Client: What is the target, and where does the antibody sit on it?

Consultant: It is GroES, the bacterial co-chaperonin that partners GroEL in protein folding. The site combines a loop bearing lysine and tyrosine with nearby acidic residues and a phenylalanine. All structures and binding effects here are computed predictions, not experimental findings.

Client: The target sequence is: MNLRPLHDRVIVKRLENETKTASGIVIPENAAEKPDQGEVLAVGPGKKNDKGEVIALNVKVGDRVLFGKYSGQTVKVHGDELLVMKEDDLFAVVEK

The starting antibody Fv is: VH: QITLKESGPTLVKPTQTLTLTCTVSGFSLTGFEIHWIRQPPGKALEWLGVILFSGSTKYNAAFMSRLTITKDNSKNQVVLTMNNMDPVDTATYYCARLTLFDAALDYWGQGTLVTVSS VL: DIQMTQSPSSLSASVGDRVTITCKASQDIDDDLAWYQQKPGKAPKLLIYDASTRDTGVPDRFSGSGYGTDFTFTISSLQPEDIATYFCQQNDKLPMTFGQGTKLEIK

Backbone model:
Amino acid sequence: MNLRPLHDRVIVKRLENETKTASGIVIPENAAEKPDQGEVLAVGPGKKNDKGEVIALNVKVGDRVLFGKYSGQTVKVHGDELLVMKEDDLFAVVEK
Amino acid sequence: QITLKESGPTLVKPTQTLTLTCTVSGFSLTGFEIHWIRQPPGKALEWLGVILFSGSTKYNAAFMSRLTITKDNSKNQVVLTMNNMDPVDTATYYCARLTLFDAALDYWGQGTLVTVSS
Amino acid sequence: DIQMTQSPSSLSASVGDRVTITCKASQDIDDDLAWYQQKPGKAPKLLIYDASTRDTGVPDRFSGSGYGTDFTFTISSLQPEDIATYFCQQNDKLPMTFGQGTKLEIK
């Protein structure tokens, strides 16, 4: 990945809905239906507050995040479809 | 109880700016998206735009040069502004809430008819 | 933009009849389709989402099916209170787009 997000932006790769497991078994009905989730590939440096201090993001590279279906802007990079999002567009980080 | 209500003028002259306010109750605008949709008399519904829970907006390309959606989370209000109104913009205007993950408009306001005429 | 074509545009049926309305998308939208009921002078009411899932409180005589481009909405036994316009809506991509509606009348 060779995008560098600015300010409070993050680069997210949308997690694809799986129709088969590694064993080749088709996942049950609604397999084409997927939650809006993705993996954070890059994070911006943060945005400045009123005092000029840079406030870092609360997400990091490798985080799995949830977001709204219509959030972000889609871009293509090296044939991959990626999302450019603001941190504020993210609902949550999925914790283990 | 979840409600949405559109308010604003019912009569607007051509070239004027329309401002409609959607007032919501029973949920927080910080967690939900609000969509604006209109229905010209006797015609299909048309999607105008959305304001996301983050405050980011997306607009239908057909209207984006004339359309602004803003919100005030503390007042539970979403505001639609549409410039340069024309008689073809006569319609009932609705605000509607999107469900979190299924992208369905589960609660709609009652709608307000806006007539654009000389 | 994804075009939604609905058929028929109007329909007249008797109480107790089975009513079927179809909706065709101009491209594959998976199951990202909703059905709404709109009574005269009222806002639309969500009936079905994700092509086949009834919203809370919707009577079981209303059902939907389909995947991809071809979708069907059915009222299994028409009731007098079902007089309305019904329309589909795709929510796969913005702009959201709506079918032109089917006006349902009781004989």

How do they meet?

Consultant: HC and LC mark the antibody's heavy and light chains, each numbered sequentially; unprefixed residues belong to GroES. Y70 nestles against HC H35, HC L52, HC L98, LC L94 and LC M96. K69 pairs with LC D32, while heavy-chain loops cover D89 and F91. Each mutant is compared with the parent, the best design so far.

Client: True or false: LC N91D binds less tightly than the parent.

Consultant: False; predicted binding is roughly equal. This CDR-L3 position keeps its backbone hydrogen bonds to K69 and Y70, and aspartate adds a salt bridge to K69. The cost of stripping water from the charges may offset that attraction. The parent stays.

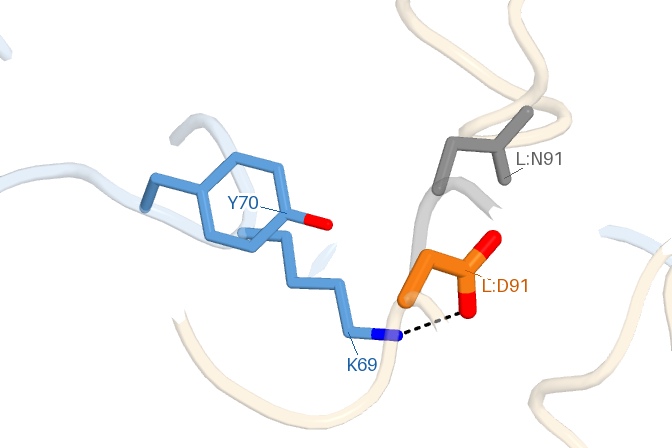
LC N91D beside K69 and Y70, with the old side chain gray, the new one orange and target residues blue. Here and below, any dashes link polar atoms that lie close in one sampled model; the description keeps to bonds found in a majority of the models.

Client: Would HC F53H bind weaker than the parent, or stronger?

Consultant: Probably neither; the predictions are roughly equal. Both rings at this CDR-H2 position rest on D89 and F91. Histidine adds a hydrogen bond to the D88 backbone, but HC F101 loses contact with F91, possibly an even trade. It is not kept.

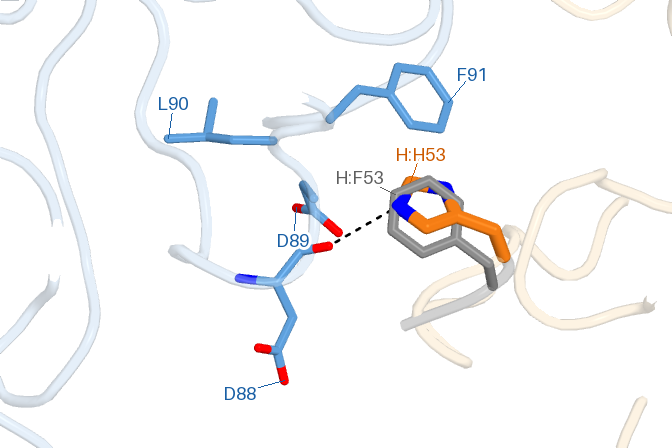
HC F53H with target residues D88, D89 and F91.

Client: In what direction, if any, would HC F53L move binding?

Consultant: Upward, by prediction, making this the new parent. Leucine still lies against F91 and exchanges packing on D89 for a backbone hydrogen bond to it. HC S54 makes the same exchange and also reaches K86, while HC L52 leaves S71. The smaller side chain may let the loop settle into better hydrogen-bonding geometry.

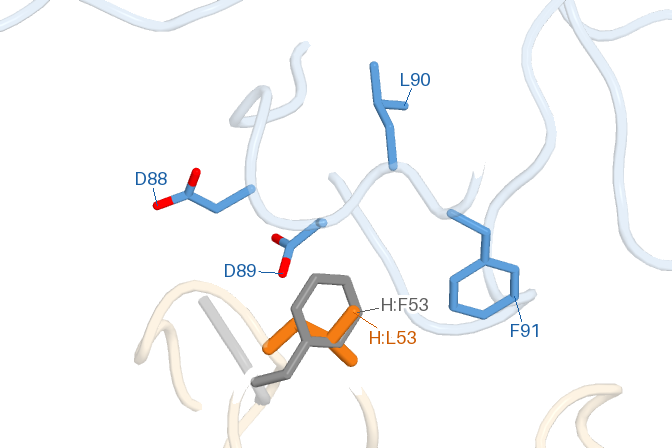
HC F53L with target residues D88, D89 and F91.

Client: Is the antibody a worse binder after HC L52V?

Consultant: Yes, it is predicted to bind worse, so leucine stays. In the parent, this CDR-H2 leucine leans on D89. The mutant cannot be placed reliably, so its contacts are unknown; valine, shorter and branched near the backbone, may lack the necessary reach.

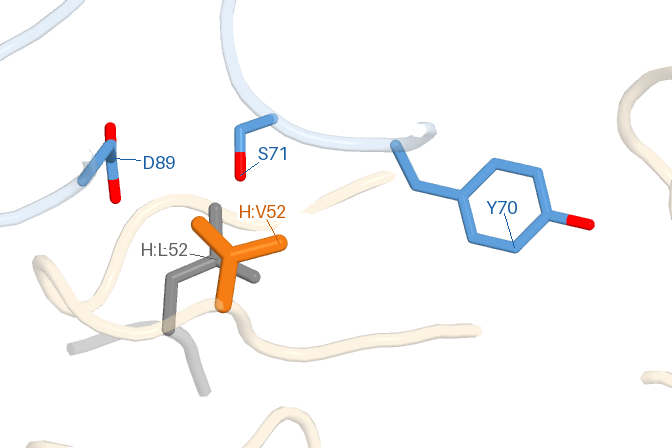
HC L52V with target residues Y70, S71 and D89.

Client: Is binding better after HC L53T + LC D31Y + LC N91Y, or not?

Consultant: Not better; it is predicted to be worse, and all three are dropped. In the parent, HC L53 engages D89 and F91, LC D31 in CDR-L1 grazes A32, and LC N91 hydrogen-bonds to K69 and Y70. The mutant has no dependable modelled arrangement. Lost hydrophobic contact or crowding by tyrosine could matter, but no single replacement can be blamed.

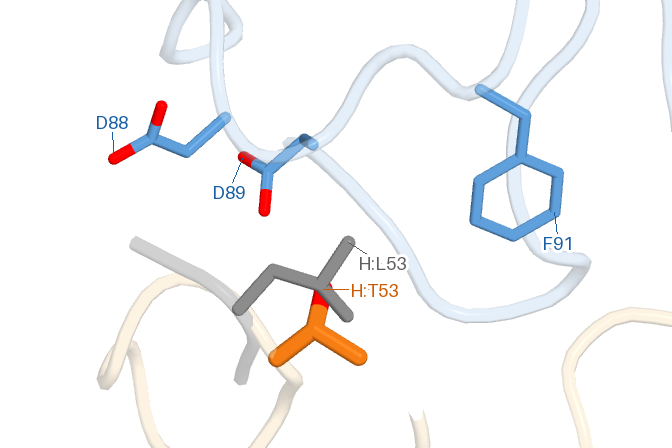
HC L53T with target residues D88, D89 and F91.

Client: True or false: LC D92E binds less tightly than the parent.

Consultant: False; computed binding is about level. Either acid at this CDR-L3 position only brushes K69 and Y70, so the extra length finds no firm partner. The parent stands.

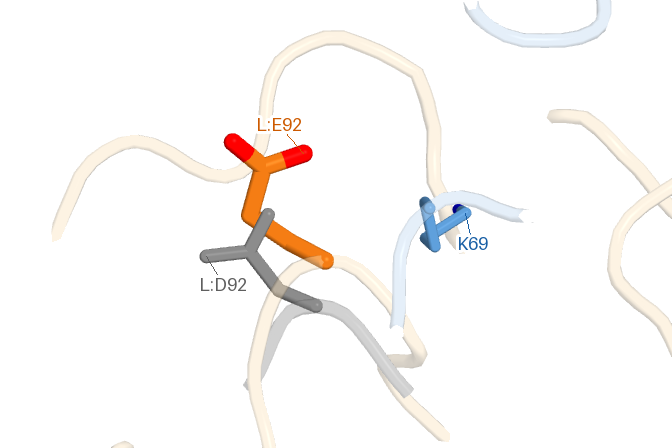
LC D92E with target residue K69.

Client: Would HC D102Q bind weaker, or stronger?

Consultant: Probably neither, according to the predictions, and it is not adopted. The CDR-H3 aspartate sits against G68 and K69 and hydrogen-bonds to the K69 backbone; glutamine merely skims K34. A new salt bridge between LC D32 and K34 may make up the loss.

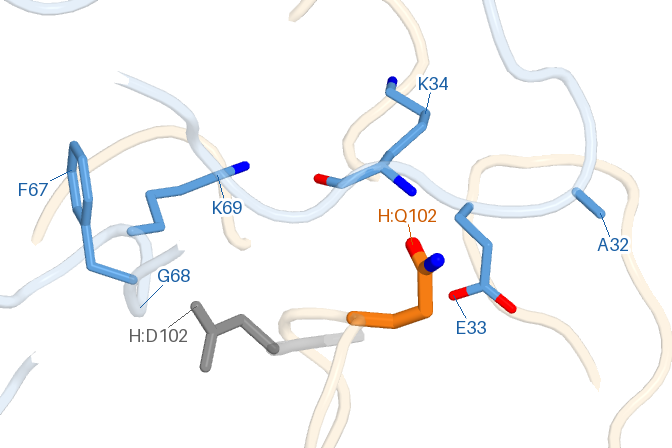
HC D102Q with target residues K34, G68 and K69.

Client: Which way, if any, would LC T53N move binding?

Consultant: Predicted binding stays put, as does the parent. Threonine in CDR-L2 has a glancing contact with E33, and asparagine an equally faint one with A31. The position seems too peripheral to matter much.

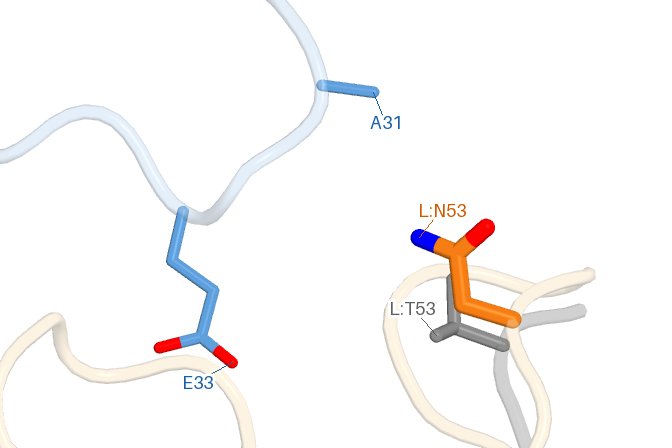
LC T53N with target residues A31 and E33.

Client: Is the antibody a worse binder after LC L94F?

Consultant: Yes, predicted binding is far worse, so leucine remains. This CDR-L3 leucine forms part of the pocket around Y70. With phenylalanine, no trustworthy bound structure emerges. Both are hydrophobic, which suggests a problem of shape: a broad, rigid ring may crowd the tyrosine.

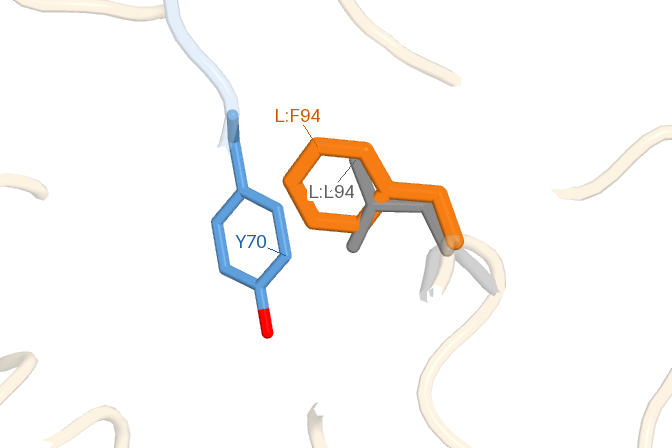
LC L94F, laid onto the parent's pose, with target residue Y70.

Client: Is binding better after LC N91K, or not?

Consultant: Better, yes, in the predictions, and this becomes the parent. Lysine keeps the backbone hydrogen bond to Y70 and loses the one to K69, while HC A103 comes to rest against K69. Charge pairing does not explain it, since aspartate here bridges to K69 without benefit. Repacking around K69 may be responsible.

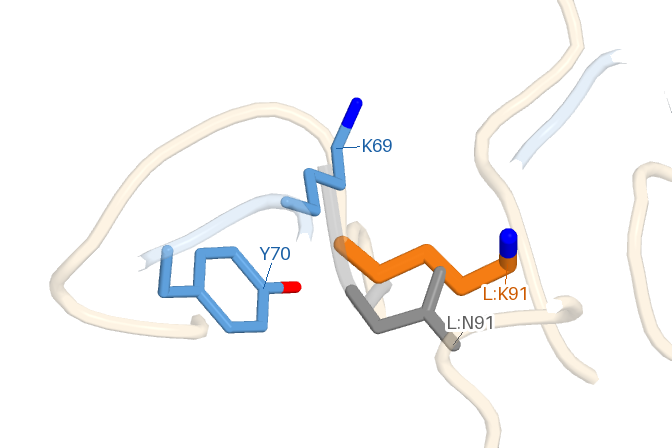
LC N91K with target residues K69 and Y70.

Client: True or false: HC L52F + HC S56D + HC A103S binds less tightly than the parent.

Consultant: False; it is predicted to bind more tightly, and all three carry forward. HC F52 lies against Y70 and S71, whereas leucine touches D89. Also in CDR-H2, HC S56 hardly reaches K86 and D89, but aspartate packs against K86 and forms a salt bridge with it, despite the like charge of nearby D89. HC S103 in CDR-H3 retains alanine's contact with K69. Aromatic packing and the charge pair are plausible contributors, though their effects cannot be separated.

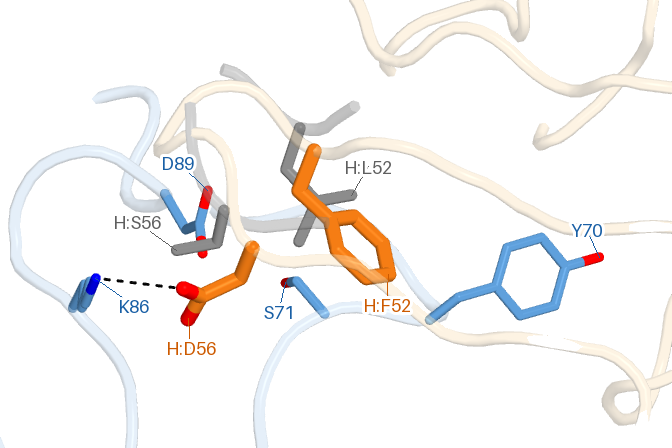
HC L52F + HC S56D with target residues Y70, S71, K86 and D89.

Client: Would HC I34V + HC F101L + LC D32E bind weaker, or stronger?

Consultant: Probably neither; modelled binding is similar, and none is kept. Neither HC I34 nor its replacement in CDR-H1 steadily touches GroES. HC L101 in CDR-H3 meets P35 as phenylalanine does. LC E32 in CDR-L1 preserves the K69 salt bridge and adds packing, and LC D92 also gains a bridge to K69. Extra charge pairing there again comes without a net gain.

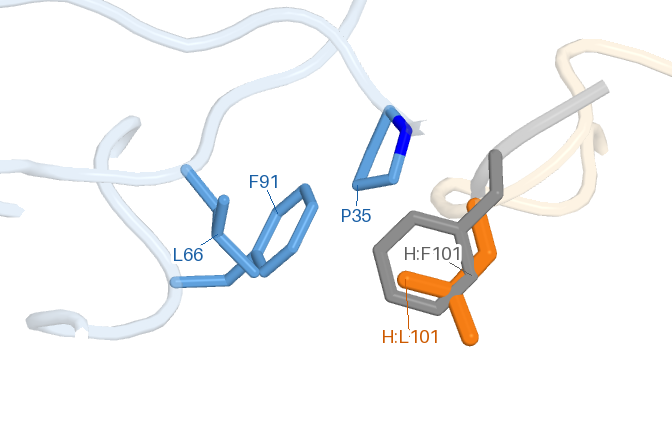
HC F101L with target residues P35, L66 and F91.

Client: In what direction, if any, would HC K58Q move binding?

Consultant: Sharply downward, by prediction, so lysine stays. From CDR-H2 it hydrogen-bonds to the backbone of Y70 and G72, which glutamine scarcely contacts. Lysine's long chain and charged tip probably suit those carbonyl oxygens in a way a shorter, neutral amide cannot.

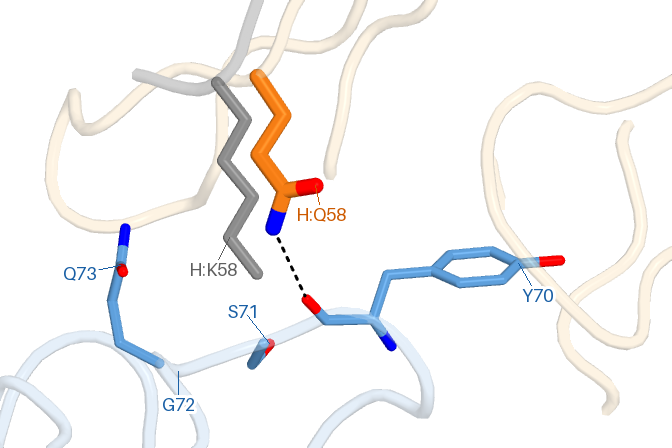
HC K58Q with target residues Y70, S71, G72 and Q73.

Client: Is the antibody a worse binder after HC L100N?

Consultant: No, it is expected to bind better, and it becomes the parent. Leucine and asparagine at this CDR-H3 position both lie against F91. Asparagine is smaller and more polar, but the contacts do not explain its advantage.

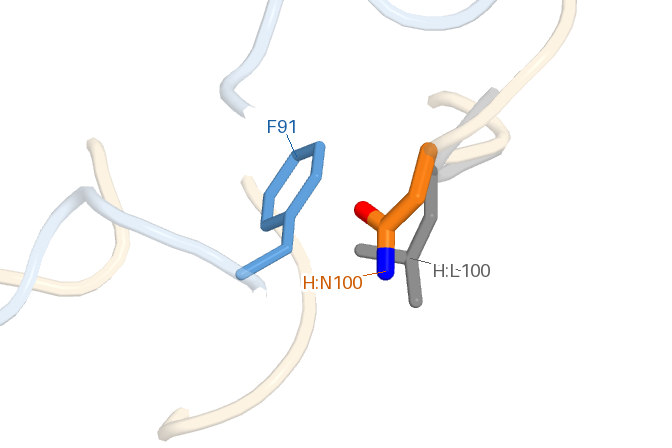
HC L100N with target residue F91.

Client: Is binding better after LC T53I, or not?

Consultant: Not better; the prediction is unchanged, and threonine stays. Neither side chain holds a lasting contact with GroES, so the added hydrophobic surface apparently has nothing to cover.

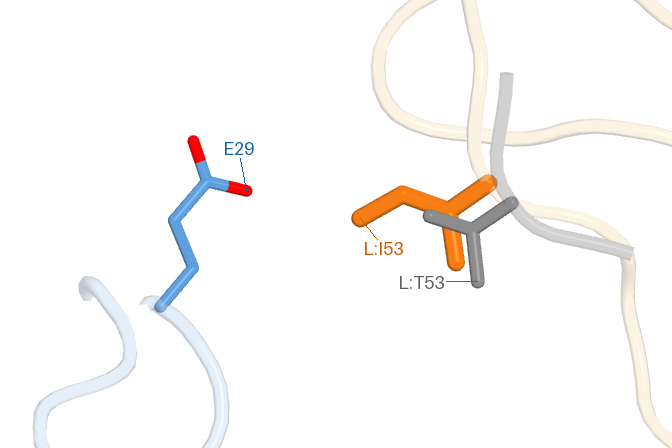
LC T53I with target residue E29.

Client: True or false: LC D92E, made in the current parent, weakens binding.

Consultant: False; predicted binding is roughly equal, so it is left out. Aspartate only brushes K69 and Y70, while glutamate now forms a salt bridge with K69. That lysine already pairs with LC D32, so another acid may add little.

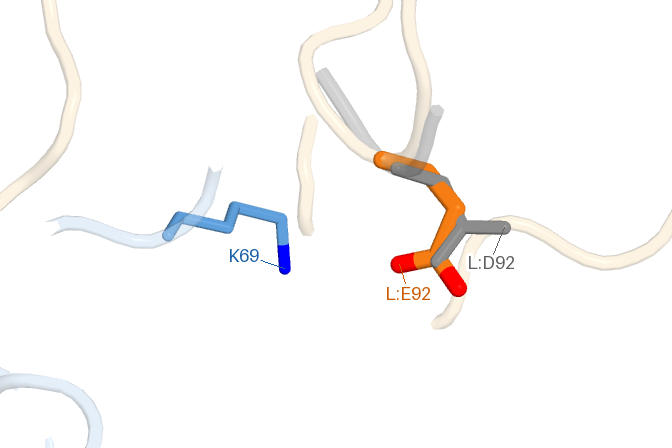
LC D92E with target residue K69.

Client: Which design is best overall?

Consultant: The one carrying HC L52F + HC F53L + HC S56D + HC L100N + HC A103S + LC N91K. It is predicted to bind far better than the start, and its interface is modelled with confidence.

Its sequence is: VH: QITLKESGPTLVKPTQTLTLTCTVSGFSLTGFEIHWIRQPPGKALEWLGVIFLSGDTKYNAAFMSRLTITKDNSKNQVVLTMNNMDPVDTATYYCARLTNFDSALDYWGQGTLVTVSS VL: DIQMTQSPSSLSASVGDRVTITCKASQDIDDDLAWYQQKPGKAPKLLIYDASTRDTGVPDRFSGSGYGTDFTFTISSLQPEDIATYFCQQKDKLPMTFGQGTKLEIK

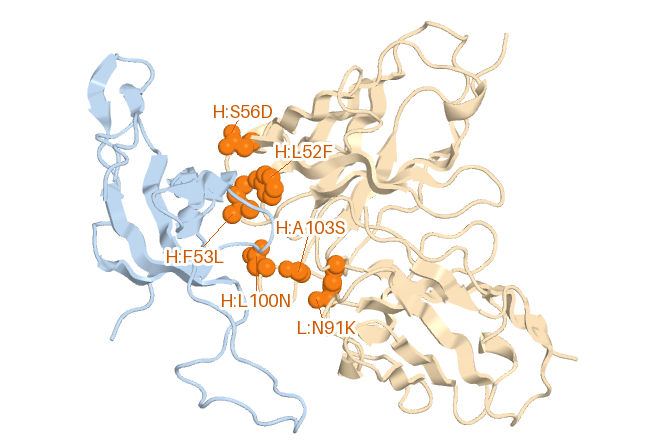
The final complex, with GroES pale blue, the antibody pale orange and side chains that differ from the start as orange spheres.

Client: What does this target want from a binder?

Consultant: The predictions favor a snug, largely hydrophobic pocket for Y70, built from HC H35, HC F52, HC L98, LC L94 and LC M96. They favor lysine at HC 58 to grip the backbone of Y70 and G72, and at LC 91, where the bond to Y70 comes from the antibody's backbone.

Nearby, they prefer leucine at HC 53 and asparagine at HC 100 against F91. The best design also has HC S54 hydrogen-bonding to D89, an acid at HC 56 for K86, a hydrophobic side chain at HC 101 for P35, and both an acid at LC 32 and a small residue at HC 103 for K69.

More acids around K69, or replacements at the outlying LC 53, bring no predicted gain. The predictions argue against valine at HC 52 and the combination HC L53T + LC D31Y + LC N91Y, and most strongly against phenylalanine at LC 94 or glutamine at HC 58.